# An 81-residue minibinder for the acetylxylan esterase of Fusarium oxysporum

The target is acetylxylan esterase, an enzyme that removes acetyl groups from xylan; the chain used here may be one domain of it: MPASLDSTLLILANILAVKAQSCHDIHIFSARETSVAPGLGSAGQLIDMIVAAHPGATSEAINYPACGGQASCGGVQYGDSVKQGTQAVTTAVNGFNQRCPQTKIVLVGYSQGGQIMDNNICGGPDSGAGISESSVPLSASAVQQVKAVIMLSNPRFVSGLSRY
The binder at the outset, the first parent sequence: MRVIVADRRRRRRVRSPNGETFEVEPYREDGMVIIQVPVKNIKDLMDENDEELMELIVRILVPSLNGEDTPAVIEEVVEDE

Predicted starting complex, target first:
Amino acid sequence: MPASLDSTLLILANILAVKAQSCHDIHIFSARETSVAPGLGSAGQLIDMIVAAHPGATSEAINYPACGGQASCGGVQYGDSVKQGTQAVTTAVNGFNQRCPQTKIVLVGYSQGGQIMDNNICGGPDSGAGISESSVPLSASAVQQVKAVIMLSNPRFVSGLSRY
Amino acid sequence: MRVIVADRRRRRRVRSPNGETFEVEPYREDGMVIIQVPVKNIKDLMDENDEELMELIVRILVPSLNGEDTPAVIEEVVEDE
């Protein structure tokens, strides 16, 4: 009798507590430049400064080849690397939105990393990468969580053209 | 050369640490701040003082993340209209 009601309240309380513990205020996804070893790449200093200004913020590197055909990154061609990276950002950010729907998201991309961030917030086409879709691949709720996008040396940037 | 720094509500003009001026304009109605540093500017900044550029980016970014207005202008320069 009252045991089923108490069990329901306990389950709900546990779900809320776990959510609060595992999700921080800000999370930063960083996509490194071509030919750099896995990690944050050249934008690492910027990310460190953001975290210093907002303690408790977390970050992660987008797991993608960051390649332009070099053996050191498995010989993945630039366009294929961009395609894989664009999907990696979509998967990571949409997945994060589902786990932490209240966390503010920051996207950081340098060079090729900027290109894959651009493809996620604006969609394609990006014909050199074999991306024909113009729709934004991030979910609508994930887009609402993205509060800032920093793109350094983004190959898709055209001065004076409104894409965004 | 322009660095695009946007906040959700208004266009502004800012000066980068290397003395270049750029326009900031609202990027999208969804409240997203977009900061682009073009290839030309990044070479100059990486050679001299990338910390000053990063500090500028952080000063624009952190108030926006707190739900506050981005500072109106960190450094103001008159541009041709």
């Amino acid at each position: 009798m009252p045991a089923s009601l108490d069990s329901t309240l306990l389950i709900l309380a546990n779900i809320l507590a776990v959510k609060a513990q595992s999700c921080h205020d800000i999370h930063i996804f960083s996509a490194r430049e071509t030919s750099v070893a896995p990690g944050l790449g050249s934008a690492g200093q910027l990310i460190d400064m953001i975290v210093a200004a907002h303690p408790g913020a977390t970050s992660e590197a987008i797991n993608y080849p960051a390649c332009g055909g070099q053996a050191s990154c498995g010989g993945v061609q630039y366009g294929d690397s961009v395609k894989q990276g664009t999907q990696a950002v979509t998967t990571a950010v949409n997945g994060f939105n589902q786990r932490c729907p209240q966390t503010k998201i920051v996207l950081v991309g340098y060079s090729q990393g900027g290109q894959i961030m651009d493809n996620n917030i604006c969609g394609g086409p990006d014909s050199g990468a074999g991306i024909s879709e113009s729709s934004v691949p991030l979910s609508a709720s994930a887009v609402q969580q993205v509060k800032a996008v920093i793109m350094l040396s983004n190959p898709r940037f055209v001065s004076g053209l409104s894409r965004y | 050369m322009r660095v695009i720094v946007a906040d959700r509500r208004r266009r502004r003009r800012v000066r980068s640490p290397n003395g270049e001026t750029f326009e900031v304009e609202p990027y999208r109605e969804d409240g997203m701040v977009i900061i682009q540093v073009p290839v030309k500017n990044i070479k100059d900044l990486m050679d001299e003082n990338d910390e000053e550029l990063m500090e500028l980016i952080v000063r624009i970014l952190v108030p926006s993340l707190n739900g506050e207005d981005t500072p109106a202008v960190i450094e103001e320069v008159v541009e041709d209209e």

Every structure and every binding effect described here is a computational prediction; nothing was measured in the laboratory.

The site combines an edge strand of the target, V146 to S153, with a helix carrying L46, M49 and I50. In the starting model, binder strand residues V33, I35 and V37 pair with the target strand through backbone hydrogen bonds. A binder helix, from M54 to N66, covers the target helix with mostly greasy side chains and reaches H54 and K104 at its far end. Around the rim, target residues Y110, I121, F157 and Y164 offer further surface to binder loops and strand ends.

1. The first step is I35L, in the middle of the binder's pairing strand. I35 shares backbone hydrogen bonds with V149 and M151 of the target, and its side chain rests against I150. The mutation is predicted to weaken binding, so the parent sequence stands. Leucine is as greasy as isoleucine, so lost hydrophobicity cannot be the reason. The model of the variant is too uncertain to read contacts from, and the cause stays open.

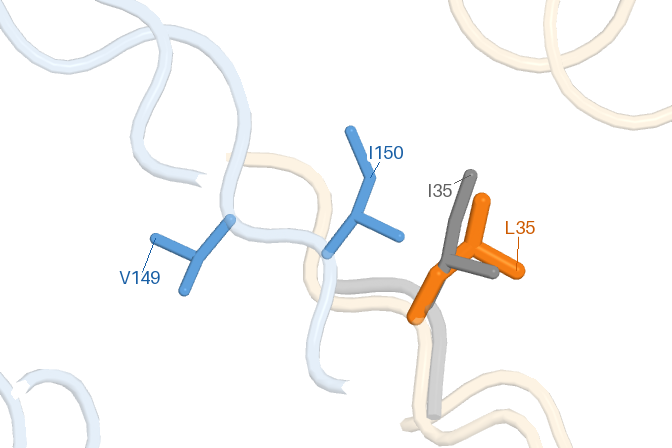
The I35L mutation close up, with the old side chain gray, the new one orange and target residues V149 and I150 blue. These views use one predicted model apiece and draw its polar contacts as dashes; only those that persist from model to model count as bonds in the text.

2. Next comes V62S, on the binder helix. V62 only grazes the target's A53. This mutation is predicted to be helpful, and S62 enters the parent sequence. The serine hydrogen-bonds to the target's H54, taking over from binder N66, which made that bond before. The pose also shifts, bringing I42 against Y110 and S64 against K147. A small polar side chain plausibly suits the polar histidine better than valine does, though the shift may contribute too.

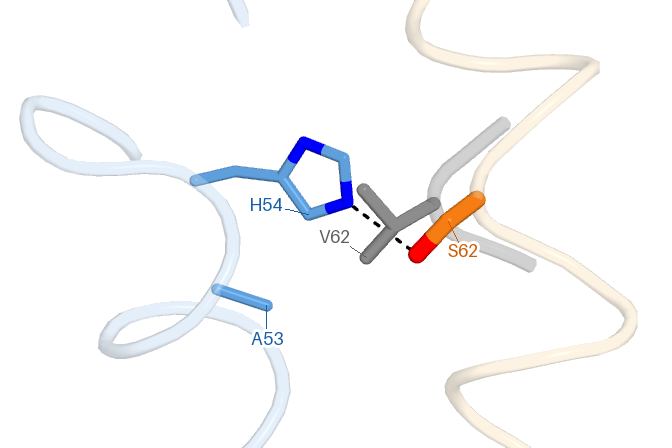
The V62S mutation beside target residues A53 and H54.

3. Two loop mutations are made together, R28K and I42P. R28 hydrogen-bonds through its side chain to the backbone of I121, while I42 sits against Y110 and S153. The pair is predicted to be harmless, neither better nor worse than the parent sequence, which is kept. K28 has no lasting contact with the target. P42 hydrogen-bonds to Y110 through its backbone, and Q36 gains a hydrogen bond to N154. These gains may offset the losses, but the two mutations cannot be judged apart.

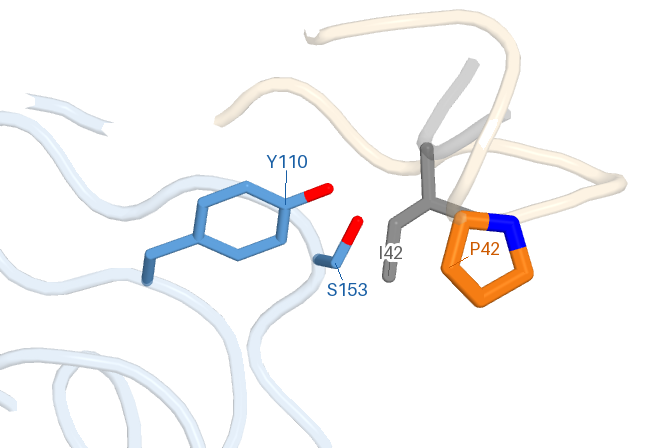
The I42P mutation beside target residues Y110 and S153.

4. This step pairs R11Y, in a loop, with E55Q, on the helix. R11 has no lasting contact at this stage, and E55 lies along M49 of the target. Binding is predicted to be essentially unchanged, and the parent sequence is retained. Y11 finds no partner either, and Q55 still lies along M49, so the negative charge at 55 does not appear essential to that contact.

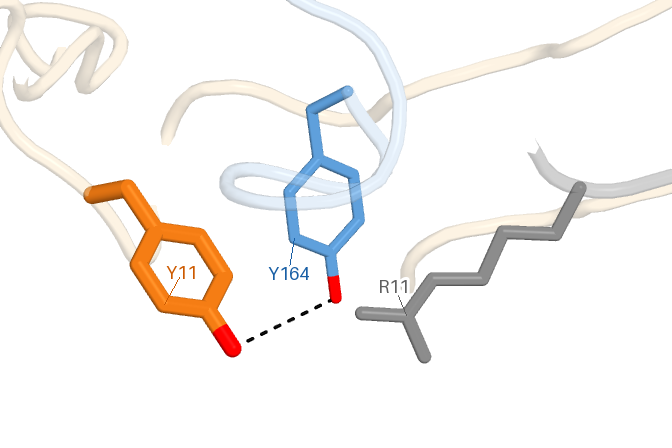
The R11Y mutation, with the old binder laid onto the new pose and target residue Y164 shown.

5. V58T changes the helix face that meets the target helix, where V58 nestles against M49 and I50. It is predicted to be harmful, and V58 stays. T58 makes only slight contact with L46, M49, I50 and A53. The pose moves as well: S62 no longer bonds to H54, and I57 leaves I150, although Y27 gains I121. Threonine is close to valine in size but more polar, which may suit this greasy patch less.

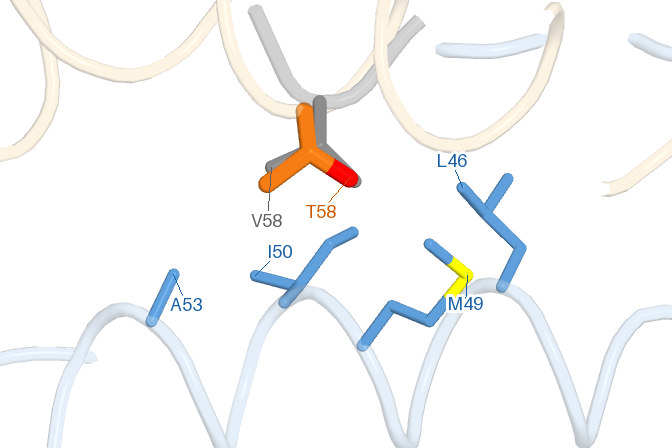
The V58T mutation among target residues L46, M49, I50 and A53.

6. E51R reverses a charge near the start of the helix, where E51 only brushes the target's Q45 and M49. The swap is predicted to be harmless and is not carried forward. R51 brushes the same two residues just as lightly. With so little contact either way, the charge probably has little to act on here.

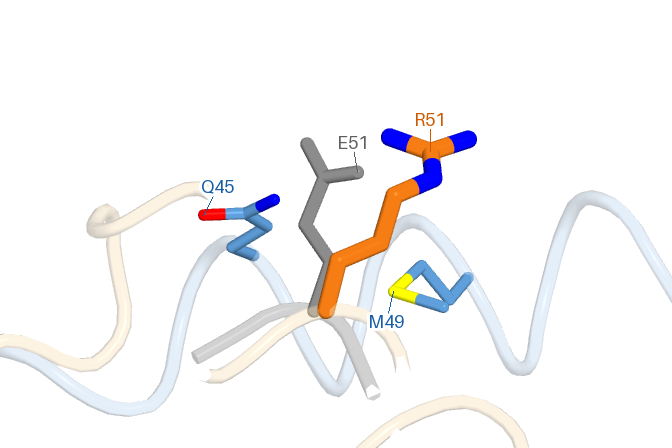
The E51R mutation near target residues Q45 and M49.

7. M32G strips a side chain from the pairing strand. M32 is well buried against the target, touching I121, V146, K147 and V149. Removing it is predicted to strengthen binding, and G32 joins the parent sequence. The glycine barely meets K147, but the pose shifts: R11 now hydrogen-bonds to the backbone of G160, and E23 reaches F157. One inference is that the bulk of methionine kept neighboring parts of the binder from settling closer.

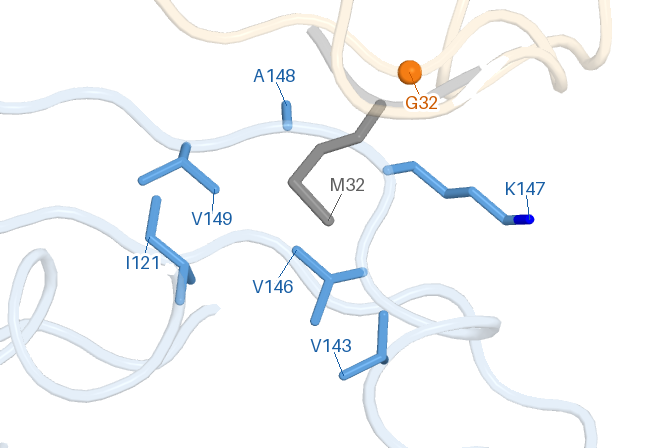
The M32G mutation among target residues I121, V143, V146, K147, A148 and V149.

8. A6M enlarges a loop residue that lies away from the target. It is predicted to be harmless, and the parent sequence is unchanged. M6 touches nothing on the target either. Elsewhere E25 picks up a hydrogen bond to S162 and I42 meets S153, changes with no evident link to position 6.

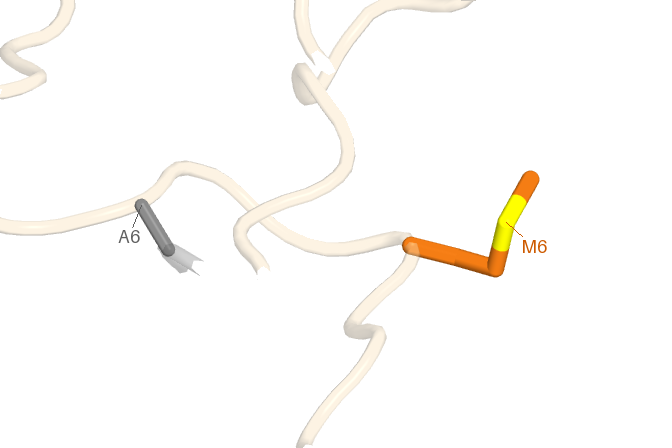
The A6M mutation, with the old binder laid onto the new pose and no target residue close enough to draw.

9. L45E and M54F are made together. L45, in a loop, has no lasting contact, while M54, on the helix, lies against Q45, L46 and M49 of the target. The pair is predicted to be helpful, and both mutations enter the parent sequence. F54 keeps L46 and M49, and E45 just grazes the target's Q45. K40 gains backbone hydrogen bonds to Y110 and S153. A large aromatic ring plausibly suits the greasy L46 and M49, but nothing here separates its effect from that of E45.

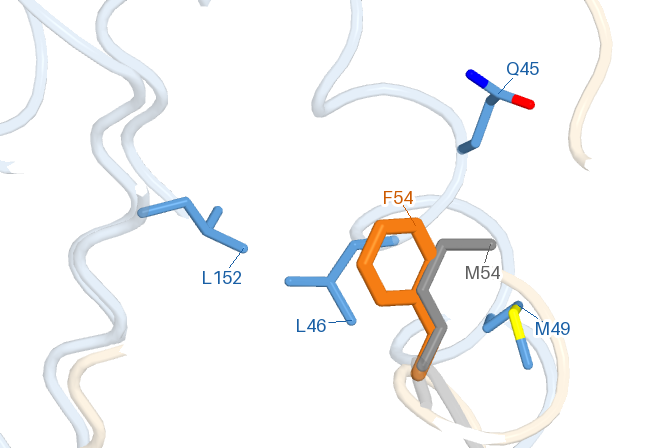
The M54F mutation among target residues Q45, L46, M49 and L152.

10. G32M puts methionine back at position 32, where glycine barely meets K147. This is predicted to weaken binding, so G32 remains. M32 recovers its contacts with I121, V146 and V149, yet R11 no longer rests on G160, E25 leaves Y164 and Y27 leaves I121. The likely reading matches the earlier swap: a bulky side chain here costs more around it than it earns.

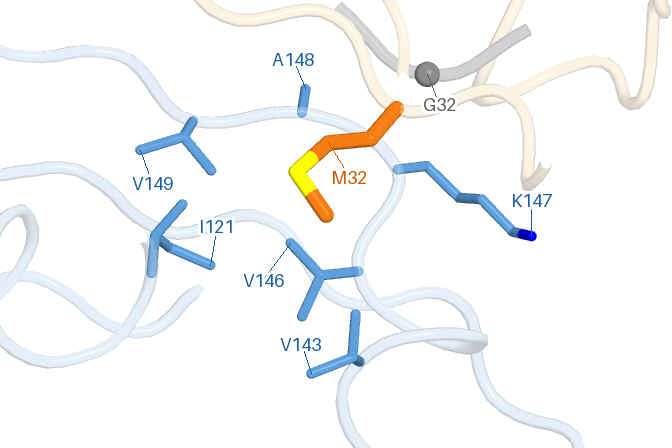
The G32M mutation among target residues I121, V143, V146, K147, A148 and V149.

11. I35H and E45D arrive together. I35 still pairs with V149 and M151 and covers I150; E45 only grazes the target's Q45. The combination is predicted to be severely harmful, and neither mutation is kept. The binder settles in a different pose, in which neither H35 nor D45 holds a lasting contact. A polar histidine probably fits poorly against I150, and E45 had little contact to lose, but the two were not tested separately.

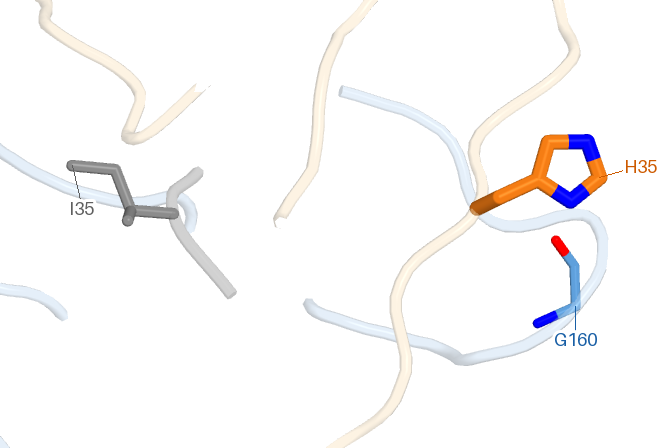
The I35H mutation, with the old binder laid onto the new pose and target residue G160 shown.

12. P38R and F54R place two arginines at the interface. P38 rests on the target's F157, and F54 on L46 and M49. Together they are predicted to weaken binding greatly, and the parent sequence stays. R38 still covers F157, and R54 even gains a hydrogen bond to Q45 while touching L46 and M49. K40, however, gives up its backbone hydrogen bonds to Y110 and S153. Charge set against a greasy patch is a plausible cost at 54, though either arginine could be responsible.

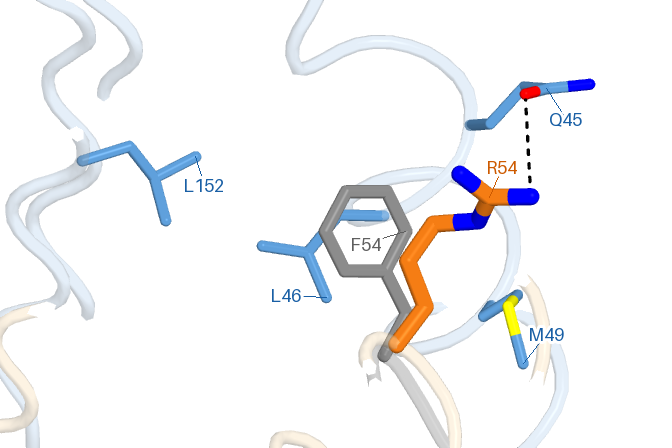
The F54R mutation among target residues Q45, L46, M49 and L152.

13. V58T returns, now in the improved parent sequence, where V58 again covers M49 and I50. This time it is predicted to be harmless, and valine is retained. T58 makes the same slight contacts as before, with L46, M49, I50 and A53, but the other contacts hold. The earlier penalty may therefore have come more from the shifted pose than from threonine itself.

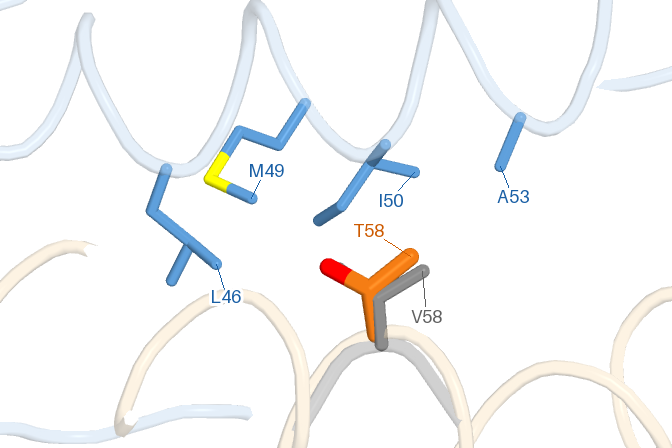
The V58T mutation in the later parent sequence, with target residues L46, M49, I50 and A53.

14. Y27R alters a strand residue at the rim, where Y27 lies across I121, V143 and V146. The change is predicted to be harmful, and Y27 stays. R27 covers the same three residues and adds side-chain hydrogen bonds to the backbone of V143 and V146, while R28 loses V143. Added hydrogen bonds evidently do not compensate; a charged chain may simply suit these greasy neighbors less than an aromatic ring.

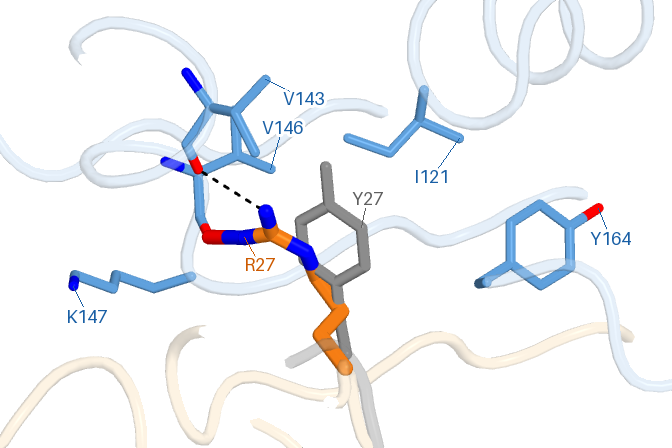
The Y27R mutation among target residues I121, V143, V146, K147 and Y164.

15. I35M tries another greasy side chain at the strand center, against the same partners: V149, M151 and I150. It is predicted to weaken binding, and I35 is kept. M35 preserves all of those contacts. The differences lie elsewhere, with P38 leaving F157 and K40 losing its bond to S153, while E23 gains S159. The local contacts do not explain the result.

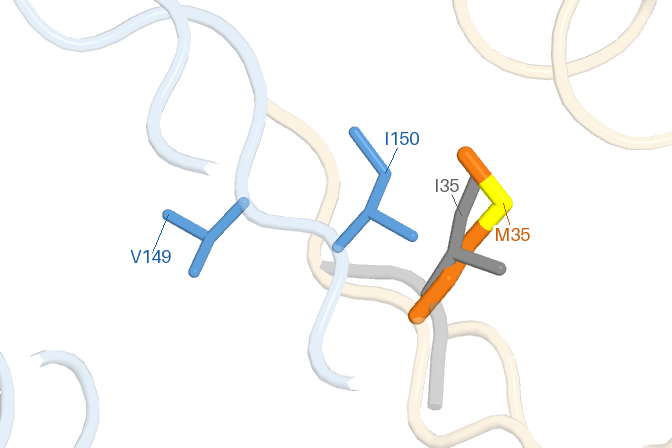
The I35M mutation beside target residues V149 and I150.

16. E55D shortens an acidic side chain on the helix, where E55 lies along M49. The mutation is predicted to be harmless and is not adopted. D55 barely reaches M49, as its shorter side chain would suggest, so that contact seems to contribute little.

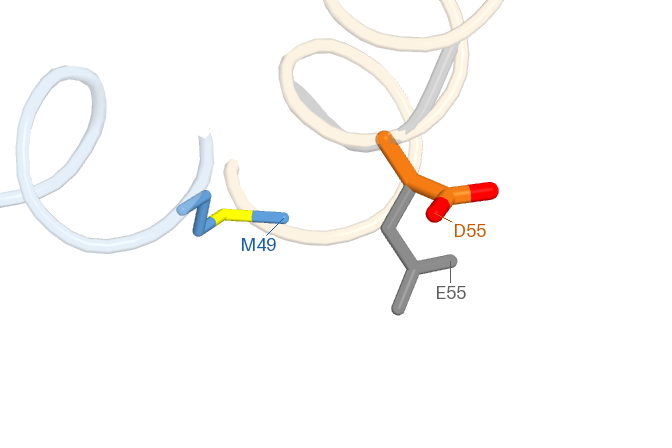
The E55D mutation beside target residue M49.

The best design is the parent sequence from step 9, carrying V62S, M32G, L45E and M54F, and it is predicted to bind far better than the starting one: MRVIVADRRRRRRVRSPNGETFEVEPYREDGGVIIQVPVKNIKDEMDENDEELFELIVRILSPSLNGEDTPAVIEEVVEDE

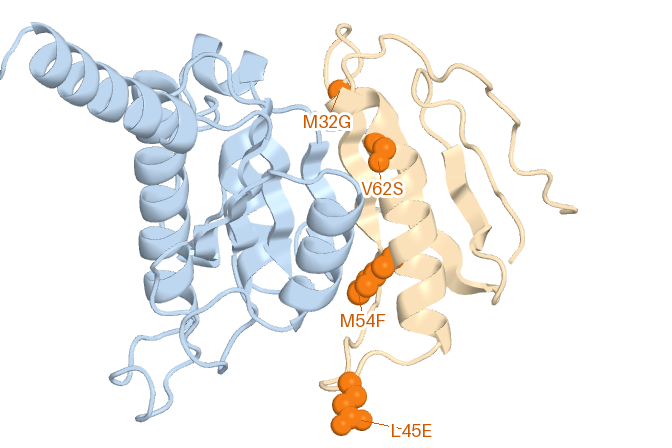
The whole final complex, with the target pale blue, the binder pale orange and the side chains of S62, G32, E45 and F54 as orange spheres.

What this target wants, as far as the predictions go, is a strand that pairs cleanly with K147 to S153 and a helix that covers L46, M49 and I50. On the strand, they favor isoleucine at 35: leucine and methionine both weaken predicted binding, and histidine appears in a severely harmful pair. They favor glycine at 32, where methionine loses in both directions of the swap despite its extra contacts. At 27 they prefer tyrosine to arginine.

On the helix, position 54 seems to want a greasy side chain, preferably aromatic, though phenylalanine and arginine were each tested only alongside another mutation. Position 58 accepts valine, with threonine harmful or harmless depending on the background. Serine at 62 suits H54. Positions 6, 51 and 55 look tolerant, and so offer little leverage.

Around the rim, the final model has R11 at G160 and L161, E25 at S162, and K40 bonded through its backbone to Y110 and S153. These contacts look worth preserving, but their individual value is untested. The predictions advise against polar or charged side chains facing the greasy patches, bulk at 32, and judging a mutation by its contact count alone.